The starting design is an 84-residue minibinder that lays one helix and the face of a beta sheet against a mostly helical surface of its target, Terminase.

Target sequence: MVPNANARHFLLKAKQRDLIAAAGGIERAASVCSYGKSTVGRWANSDSPELMPLDAIFALEEETGRFDLSEAIASARGRRFAETEVAASDNVSVMASHAEAVVQMGELMTAGALAFADGKLTPAEASQIDKALAGVERSLAEYRKVVASVRGQGGLSLVGGGVA

Starting binder: SPAHNFELDIETGFDKDGNLEMVFTFYRMTKNTILGVKIMAKELNKALKKQYKSLTNYDVDLDMKVSKDGKSLTVKFTVKKVKN

The two are predicted to dock like this:
């Protein structure tokens, strides 16, 4: 229903595998990032939970010119690279943006239920509600941009590219 | 008692008229938790309307329904196109 930590982890694992493949496979990627082949193999293996360290990400993304993994990390925080708004898979992007918005909306309403459960609103609860509301606003803005992009309604920096 | 006993189910899809629906159903609620959700749902509706205001022809309706036994709350947001 809503994405959880496991779903986010699987996305990052998939992006790691793609980055290693773009670098030329496990052996070449290991050489590029100065890690052992068995270590890089675990990063590429979907059955392994291990995520690659930041220095490996930097080395492999610099070598390949592919920034999909860093973009996925930034998107998990509600941030985007400006130059990476081009040509994401429309269906996957719409589903991910919608799921994030729905999660944030659920979290805000849950925060409201918790804050009122004991009949008092504390400063800490008010702060959590404010943070949750900011998260909702950011997620809805992203969702709206993705939906507009799919419908070709012109809310993004894709001016002139194939839009009727 | 635990921090909260309520449970949340989320459903999303399209209604019979093709409008996008986001439905949040809270179970095991009290009067206080229902009030808290209603307040936040109203703030959500304001945020949704603000985000859709300038770049799309969409509006958002909020509908809330408390169950007959007073222990469940359904919060539904419907995103509709305003113009042809």
């Amino acid at each position: 229903m809503v994405p959880n930590a496991n779903a986010r982890h699987f996305l990052l694992k998939a992006k790691q595998r793609d980055l290693i493949a773009a670098a030329g496979g496990i052996e070449r990627a290991a050489s590029v990032c100065s890690y052992g082949k068995s270590t890089v193999g675990r990063w590429a293996n979907s059955d392994s939970p291990e995520l690659m360290p930041l220095d490996a990400i930097f080395a492999l993304e610099e070598e390949t010119g592919r920034f999909d993994l860093s973009e996925a990390i930034a998107s998990a925080r509600g941030r985007r690279f400006a130059e990476t708004e081009v040509a994401a898979s429309d269906n996957v992007s719409v589903m991910a943006s919608h799921a994030e918005a729905v999660v944030q909306m659920g979290e805000l309403m849950t925060a409201g239920a918790l804050a009122f459960a004991d009949g008092k609103l504390t400063p800490a609860e008010a702060s959590q509600i404010d943070k949750a509301l900011a998260g909702v606003e950011r997620s809805l803005a992203e969702y709206r941009k993705v939906v507009a992009s799919v419908r070709g309604q012109g809310g993004l920096s894709l001016v002139g590219g194939g839009v009727a | 008692s635990p921090a909260h006993n309520f449970e949340l189910d989320i459903e999303t899809g399209f209604d019979k008229d093709g409008n996008l629906e986001m439905v949040f159903t809270f179970y095991r609620m009290t009067k206080n938790t229902i009030l808290g959700v209603k307040i936040m749902a109203k703030e959500l509706n304001k945020a949704l309307k603000k985000q859709y205001k300038s770049l799309t022809n969409y509006d958002v309706d909020l509908d809330m329904k408390v169950s007959k036994d007073g222990k469940s709350l359904t919060v539904k947001f419907t995103v509709k196109k305003v113009k042809n």

The binder's strands cover target H98 through M109, with M22 and F24 in the middle and T12 hydrogen bonding to target H98. Its helix runs from target F116 and A117, across M109 and M105, to L140 and R144. All structures and outcomes here come from computed models of the complex, not from measurements. Each trial mutates the template, meaning the best design so far, and is compared with it.

## Trial 1: V37R

V37R is predicted to be very harmful. On the binder helix, V37 rests against target M109 and A113. Arginine probably cannot fit its long, charged side chain into that nonpolar spot, and the variant has no reliable modelled placement.

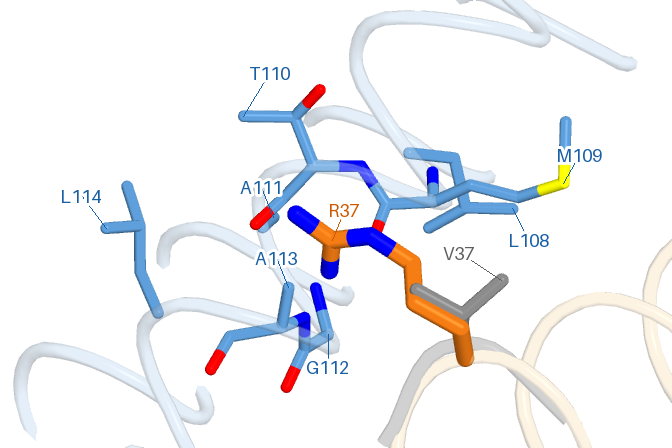
V37R overlaid on the template's pose near target M109 and A113, with the old side chain gray, the new one orange and target residues blue. Each close-up shows one of several predicted models, with close polar atoms joined by dashes; the discussion ignores those that don't recur across predictions.

## Trial 2: T12S

T12S is predicted to be harmless. Serine keeps a hydroxyl on the first strand, and the hydrogen bond to target H98 survives. The binder shifts and its F14 picks up target L158, V159 and G160, but with no net benefit, so the template stays.

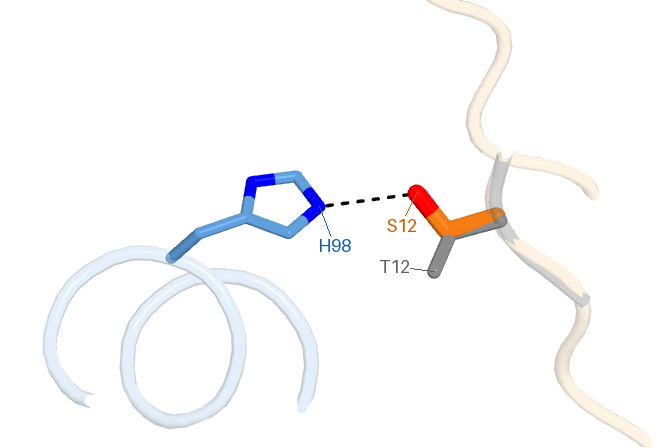
T12S beside target H98, with the old binder overlaid on the new pose.

## Trial 3: G36A

The prediction for G36A is strongly harmful. This helix glycine lightly brushes target G112, A113 and F116, and with alanine the binder no longer docks convincingly. The two helices likely approach too closely to admit even a methyl group.

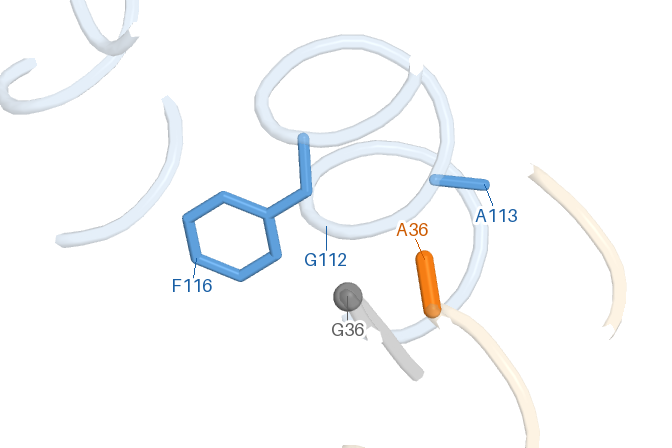
G36A with target G112, A113 and F116.

## Trial 4: F24V

F24V is predicted to do serious harm. From the second strand, the phenylalanine ring spans target V102, M105, G106 and M109. Valine is hydrophobic too, but its short, branched shape presumably cannot cover that patch, and the modelled complex becomes uncertain.

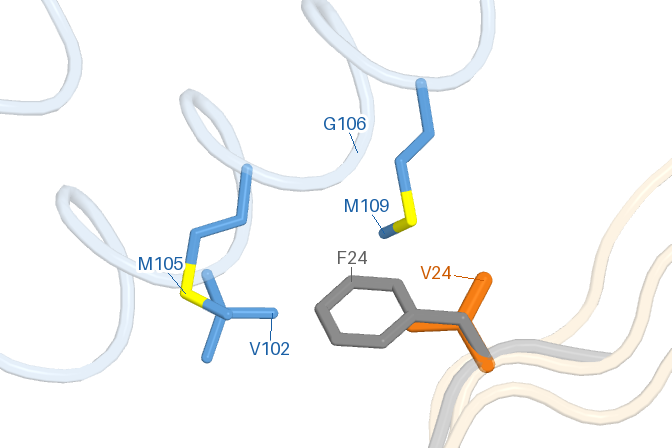
F24V on the template's pose, with target V102, M105, G106 and M109.

## Trial 5: L44D

L44D comes out as very harmful in the prediction. The helix leucine nestles among target M105, L108, M109 and V136, whereas the aspartate variant finds no dependable position. Burying a carboxylate among those greasy side chains is probably too costly.

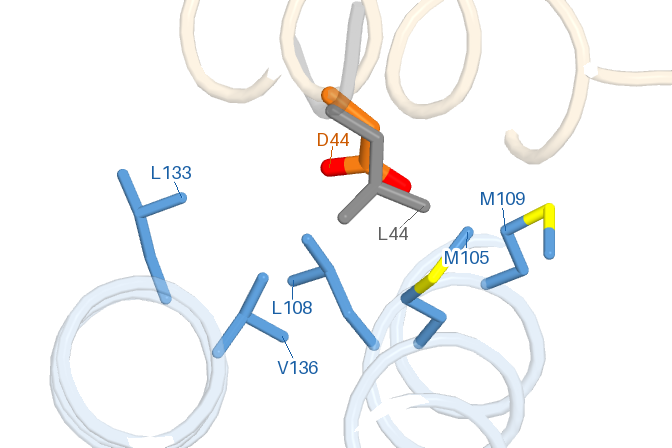
L44D on the template's pose, with target M105, L108, M109, L133 and V136.

## Trial 6: F6W and F26P

Together, F6W and F26P are predicted to be highly harmful. In the template, loop residue F6 lies against target T110, A113 and L114, and F26 meets target M109. No credible docking remains. Proline may disrupt the second strand, or tryptophan may crowd its site, but this trial cannot separate the two.

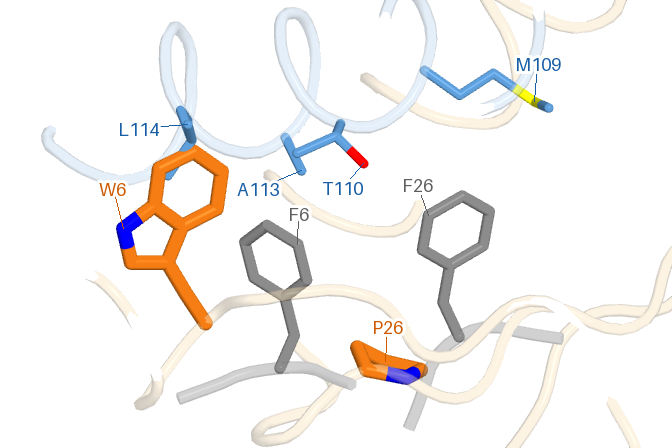
F6W and F26P on the template's pose, with target M109, T110, A113 and L114.

## Trial 7: F26I

F26I is predicted to be harmful. Isoleucine generally suits a strand, but it only grazes target M109, where phenylalanine makes solid contact. The ring's extra reach seems to matter.

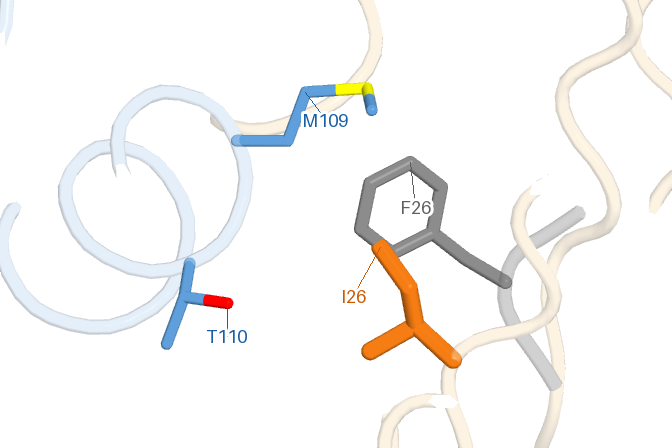
F26I with target M109 and T110.

## Trial 8: F24R and V37R

Combining F24R with V37R is predicted to be very harmful. Two hydrophobic residues that share target M109 become charged, and the binder cannot be placed with confidence. V37R is already very harmful alone, so this says little about arginine at position 24.

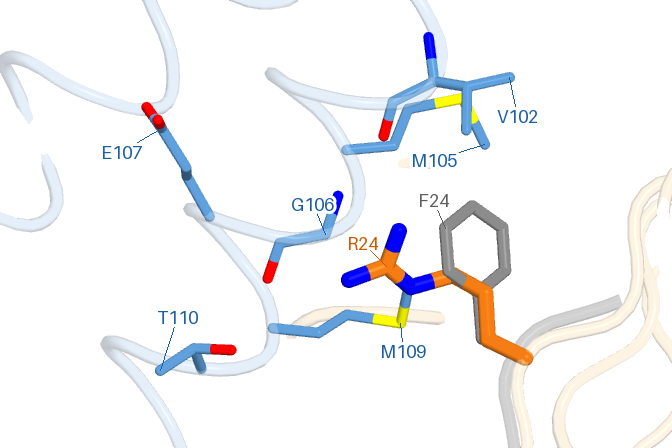
F24R on the template's pose, near target V102, M105, G106 and M109.

## Trial 9: F24S

For F24S, the predicted effect is harmful. Serine retains only a faint touch on target M109, and binder M22 loses target H98. Lost nonpolar coverage is the likely cause, though the contacts do not explain why serine fares less badly than valine.

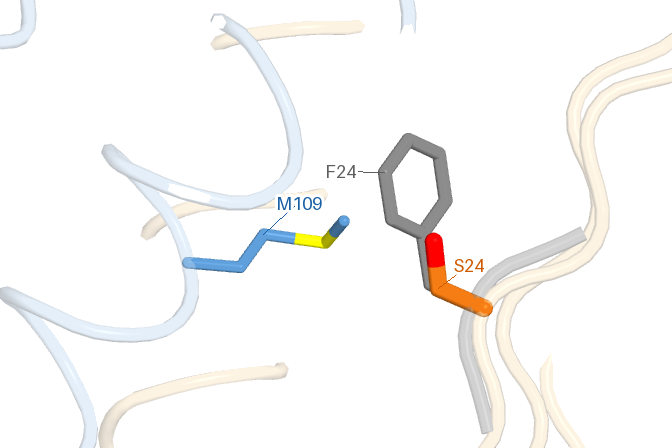
F24S beside target M109, with the old binder overlaid on the new pose.

## Trial 10: D9G

D9G is harmless by prediction. Neither residue at this first-strand position engages the target consistently. Binder N32 gains a hydrogen bond to the backbone of target A117, but the design fares about the same and the mutation is not kept.

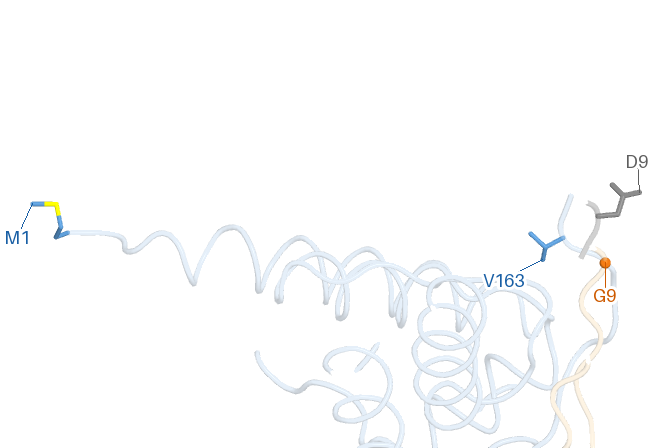
D9G with target M1 and V163.

## Trial 11: E43I and A47I

The pair E43I and A47I is predicted to be very helpful. Beforehand, binder E43 has no lasting contact and A47 just reaches target L140. Afterward the binder sits differently, with I43 brushing target L133 and I47 brushing target L133, E137 and L140.

One turn apart, the isoleucines plausibly extend the helix's hydrophobic face toward those leucines. Such light contacts do not fully explain so large a gain, and neither mutation can be credited alone. Both enter the template.

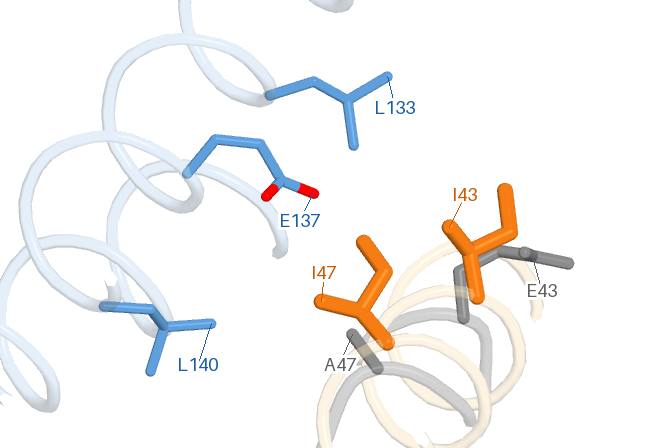
E43I and A47I with target L133, E137 and L140.

## Trial 12: T56G

T56G is predicted to be helpful and is carried forward. The threonine, in the loop after the binder helix, has no stable target partner, and glycine only skims target R151. Nearby, however, binder L55 now contacts target L158, and binder Y58 hydrogen bonds to that residue's backbone. Glycine's flexibility may let these neighbours settle closer.

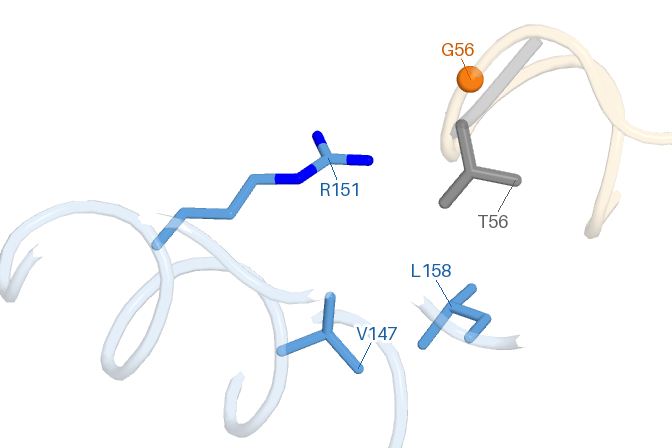
T56G with target V147, R151 and L158.

## Trial 13: G36Y

G36Y is predicted to be severely harmful. A large ring goes where glycine sits close to target G112, A113 and F116, and no trustworthy complex emerges. As with alanine, lack of room is the simplest reading.

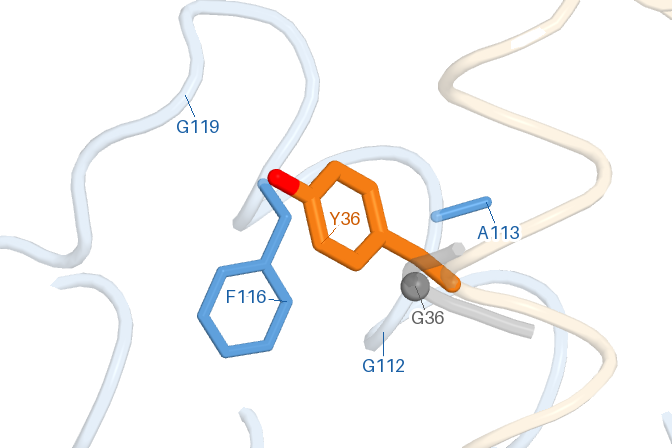
G36Y with target G112, A113, F116 and G119.

## Trial 14: A41F

The modelled effect of A41F is very harmful. This helix alanine makes only glancing contact with target M109, and phenylalanine leaves the binding arrangement unresolved. Several binder side chains already surround that methionine, so another ring probably overfills the space.

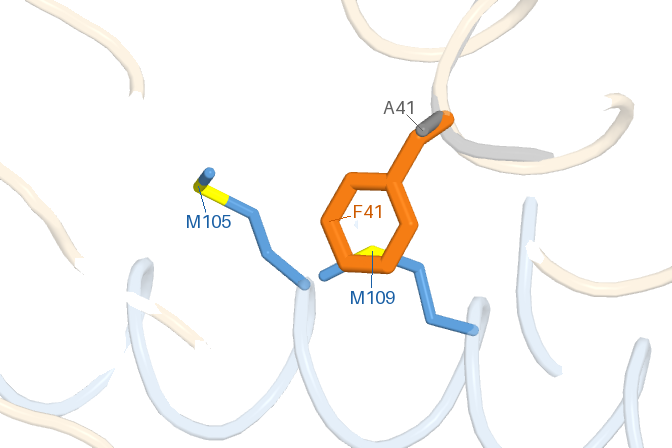
A41F on the template's pose, with target M105 and M109.

## Trial 15: S72A

S72A is predicted to be harmless. This fourth-strand position lies away from the target with either side chain. Binder H4 loses its contact with target L114 at no evident cost, and the template keeps serine.

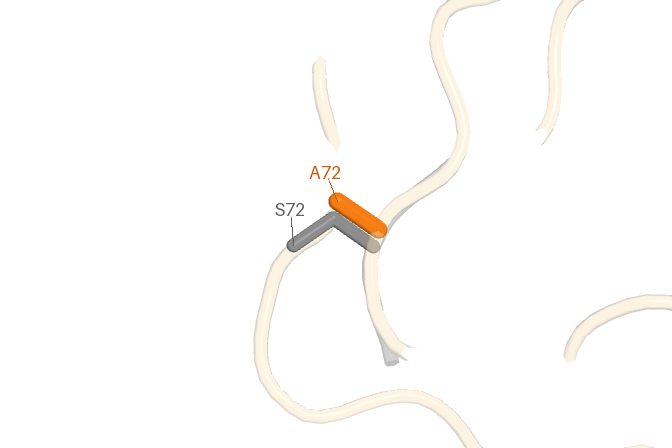
S72A, with no target residue near enough to draw.

## Trial 16: L55R

Predictions make L55R harmful. At the end of the binder helix, leucine contacts target Y143, R144, V147 and L158, and its backbone hydrogen bonds to target R151. Arginine keeps only R144, whose positive charge probably repels its own. Binder Y52 also loses target Y143, and binder Y58 lets go of target L158.

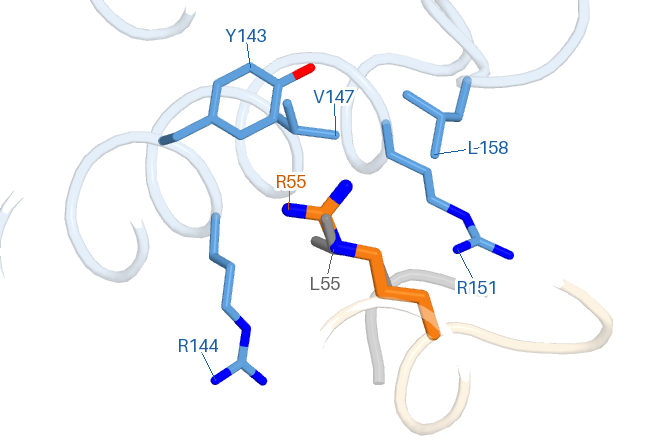
L55R with target Y143, R144, V147, R151 and L158.

## Trial 17: F24M

F24M is predicted to be harmless. Methionine holds on to target M105 and M109 while giving up V102 and G106. A long nonpolar side chain apparently supplies what valine and serine cannot. With no gain, the template retains F24.

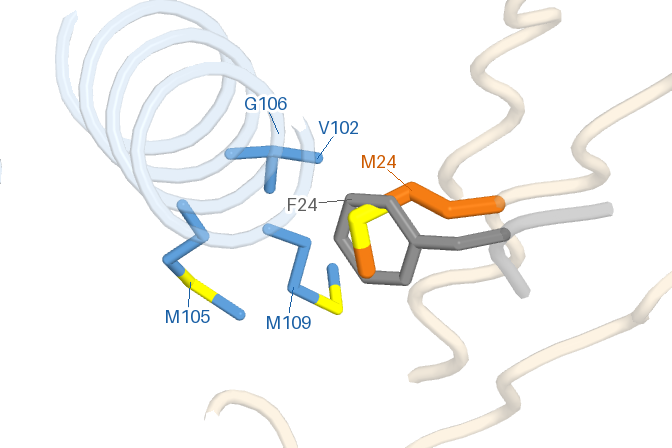
F24M with target V102, M105, G106 and M109.

## Trial 18: Q51F

Q51F is predicted to be helpful and joins the template. On the binder helix, glutamine touches target L140 and hydrogen bonds to R144. Phenylalanine gives up that bond and lies against target L140, Y143 and R144. The broader packing seems to outweigh losses elsewhere: binder L44 parts from target M109 and V136, and binder F77 from target M105.

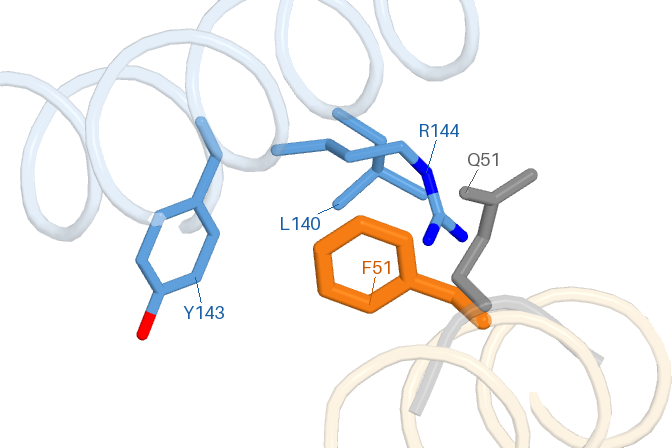
Q51F with target L140, Y143 and R144.

## The best design and what the target wants

The best design carries E43I, A47I, Q51F and T56G, and is predicted to be far better than the start.

Final binder: SPAHNFELDIETGFDKDGNLEMVFTFYRMTKNTILGVKIMAKILNKILKKFYKSLGNYDVDLDMKVSKDGKSLTVKFTVKKVKN

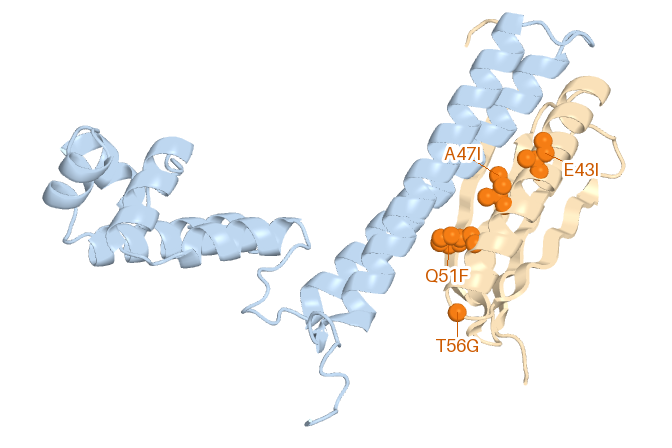
The final complex, with the target pale blue, the binder pale orange and side chains that differ from the start as orange spheres.

The predictions favor a close-fitting hydrophobic surface around target M105 and M109, supplied by binder M22, F24, F26, V37, M40 and L44. Position 24 does best with a long nonpolar side chain, phenylalanine or methionine, and position 26 prefers phenylalanine to isoleucine. At the edge, either threonine or serine at binder position 12 serves target H98.

Toward target L133, L140 and Y143, the predictions favor more nonpolar surface on the binder helix: isoleucines at 43 and 47 as a pair, phenylalanine at 51 and leucine at 55, followed by glycine at 56. Extra bulk is disfavored where the fit looks tight, so keep glycine at 36 and alanine at 41. The models also argue against charge at binder positions 37 and 44, and against a positive side chain at 55, next to target R144.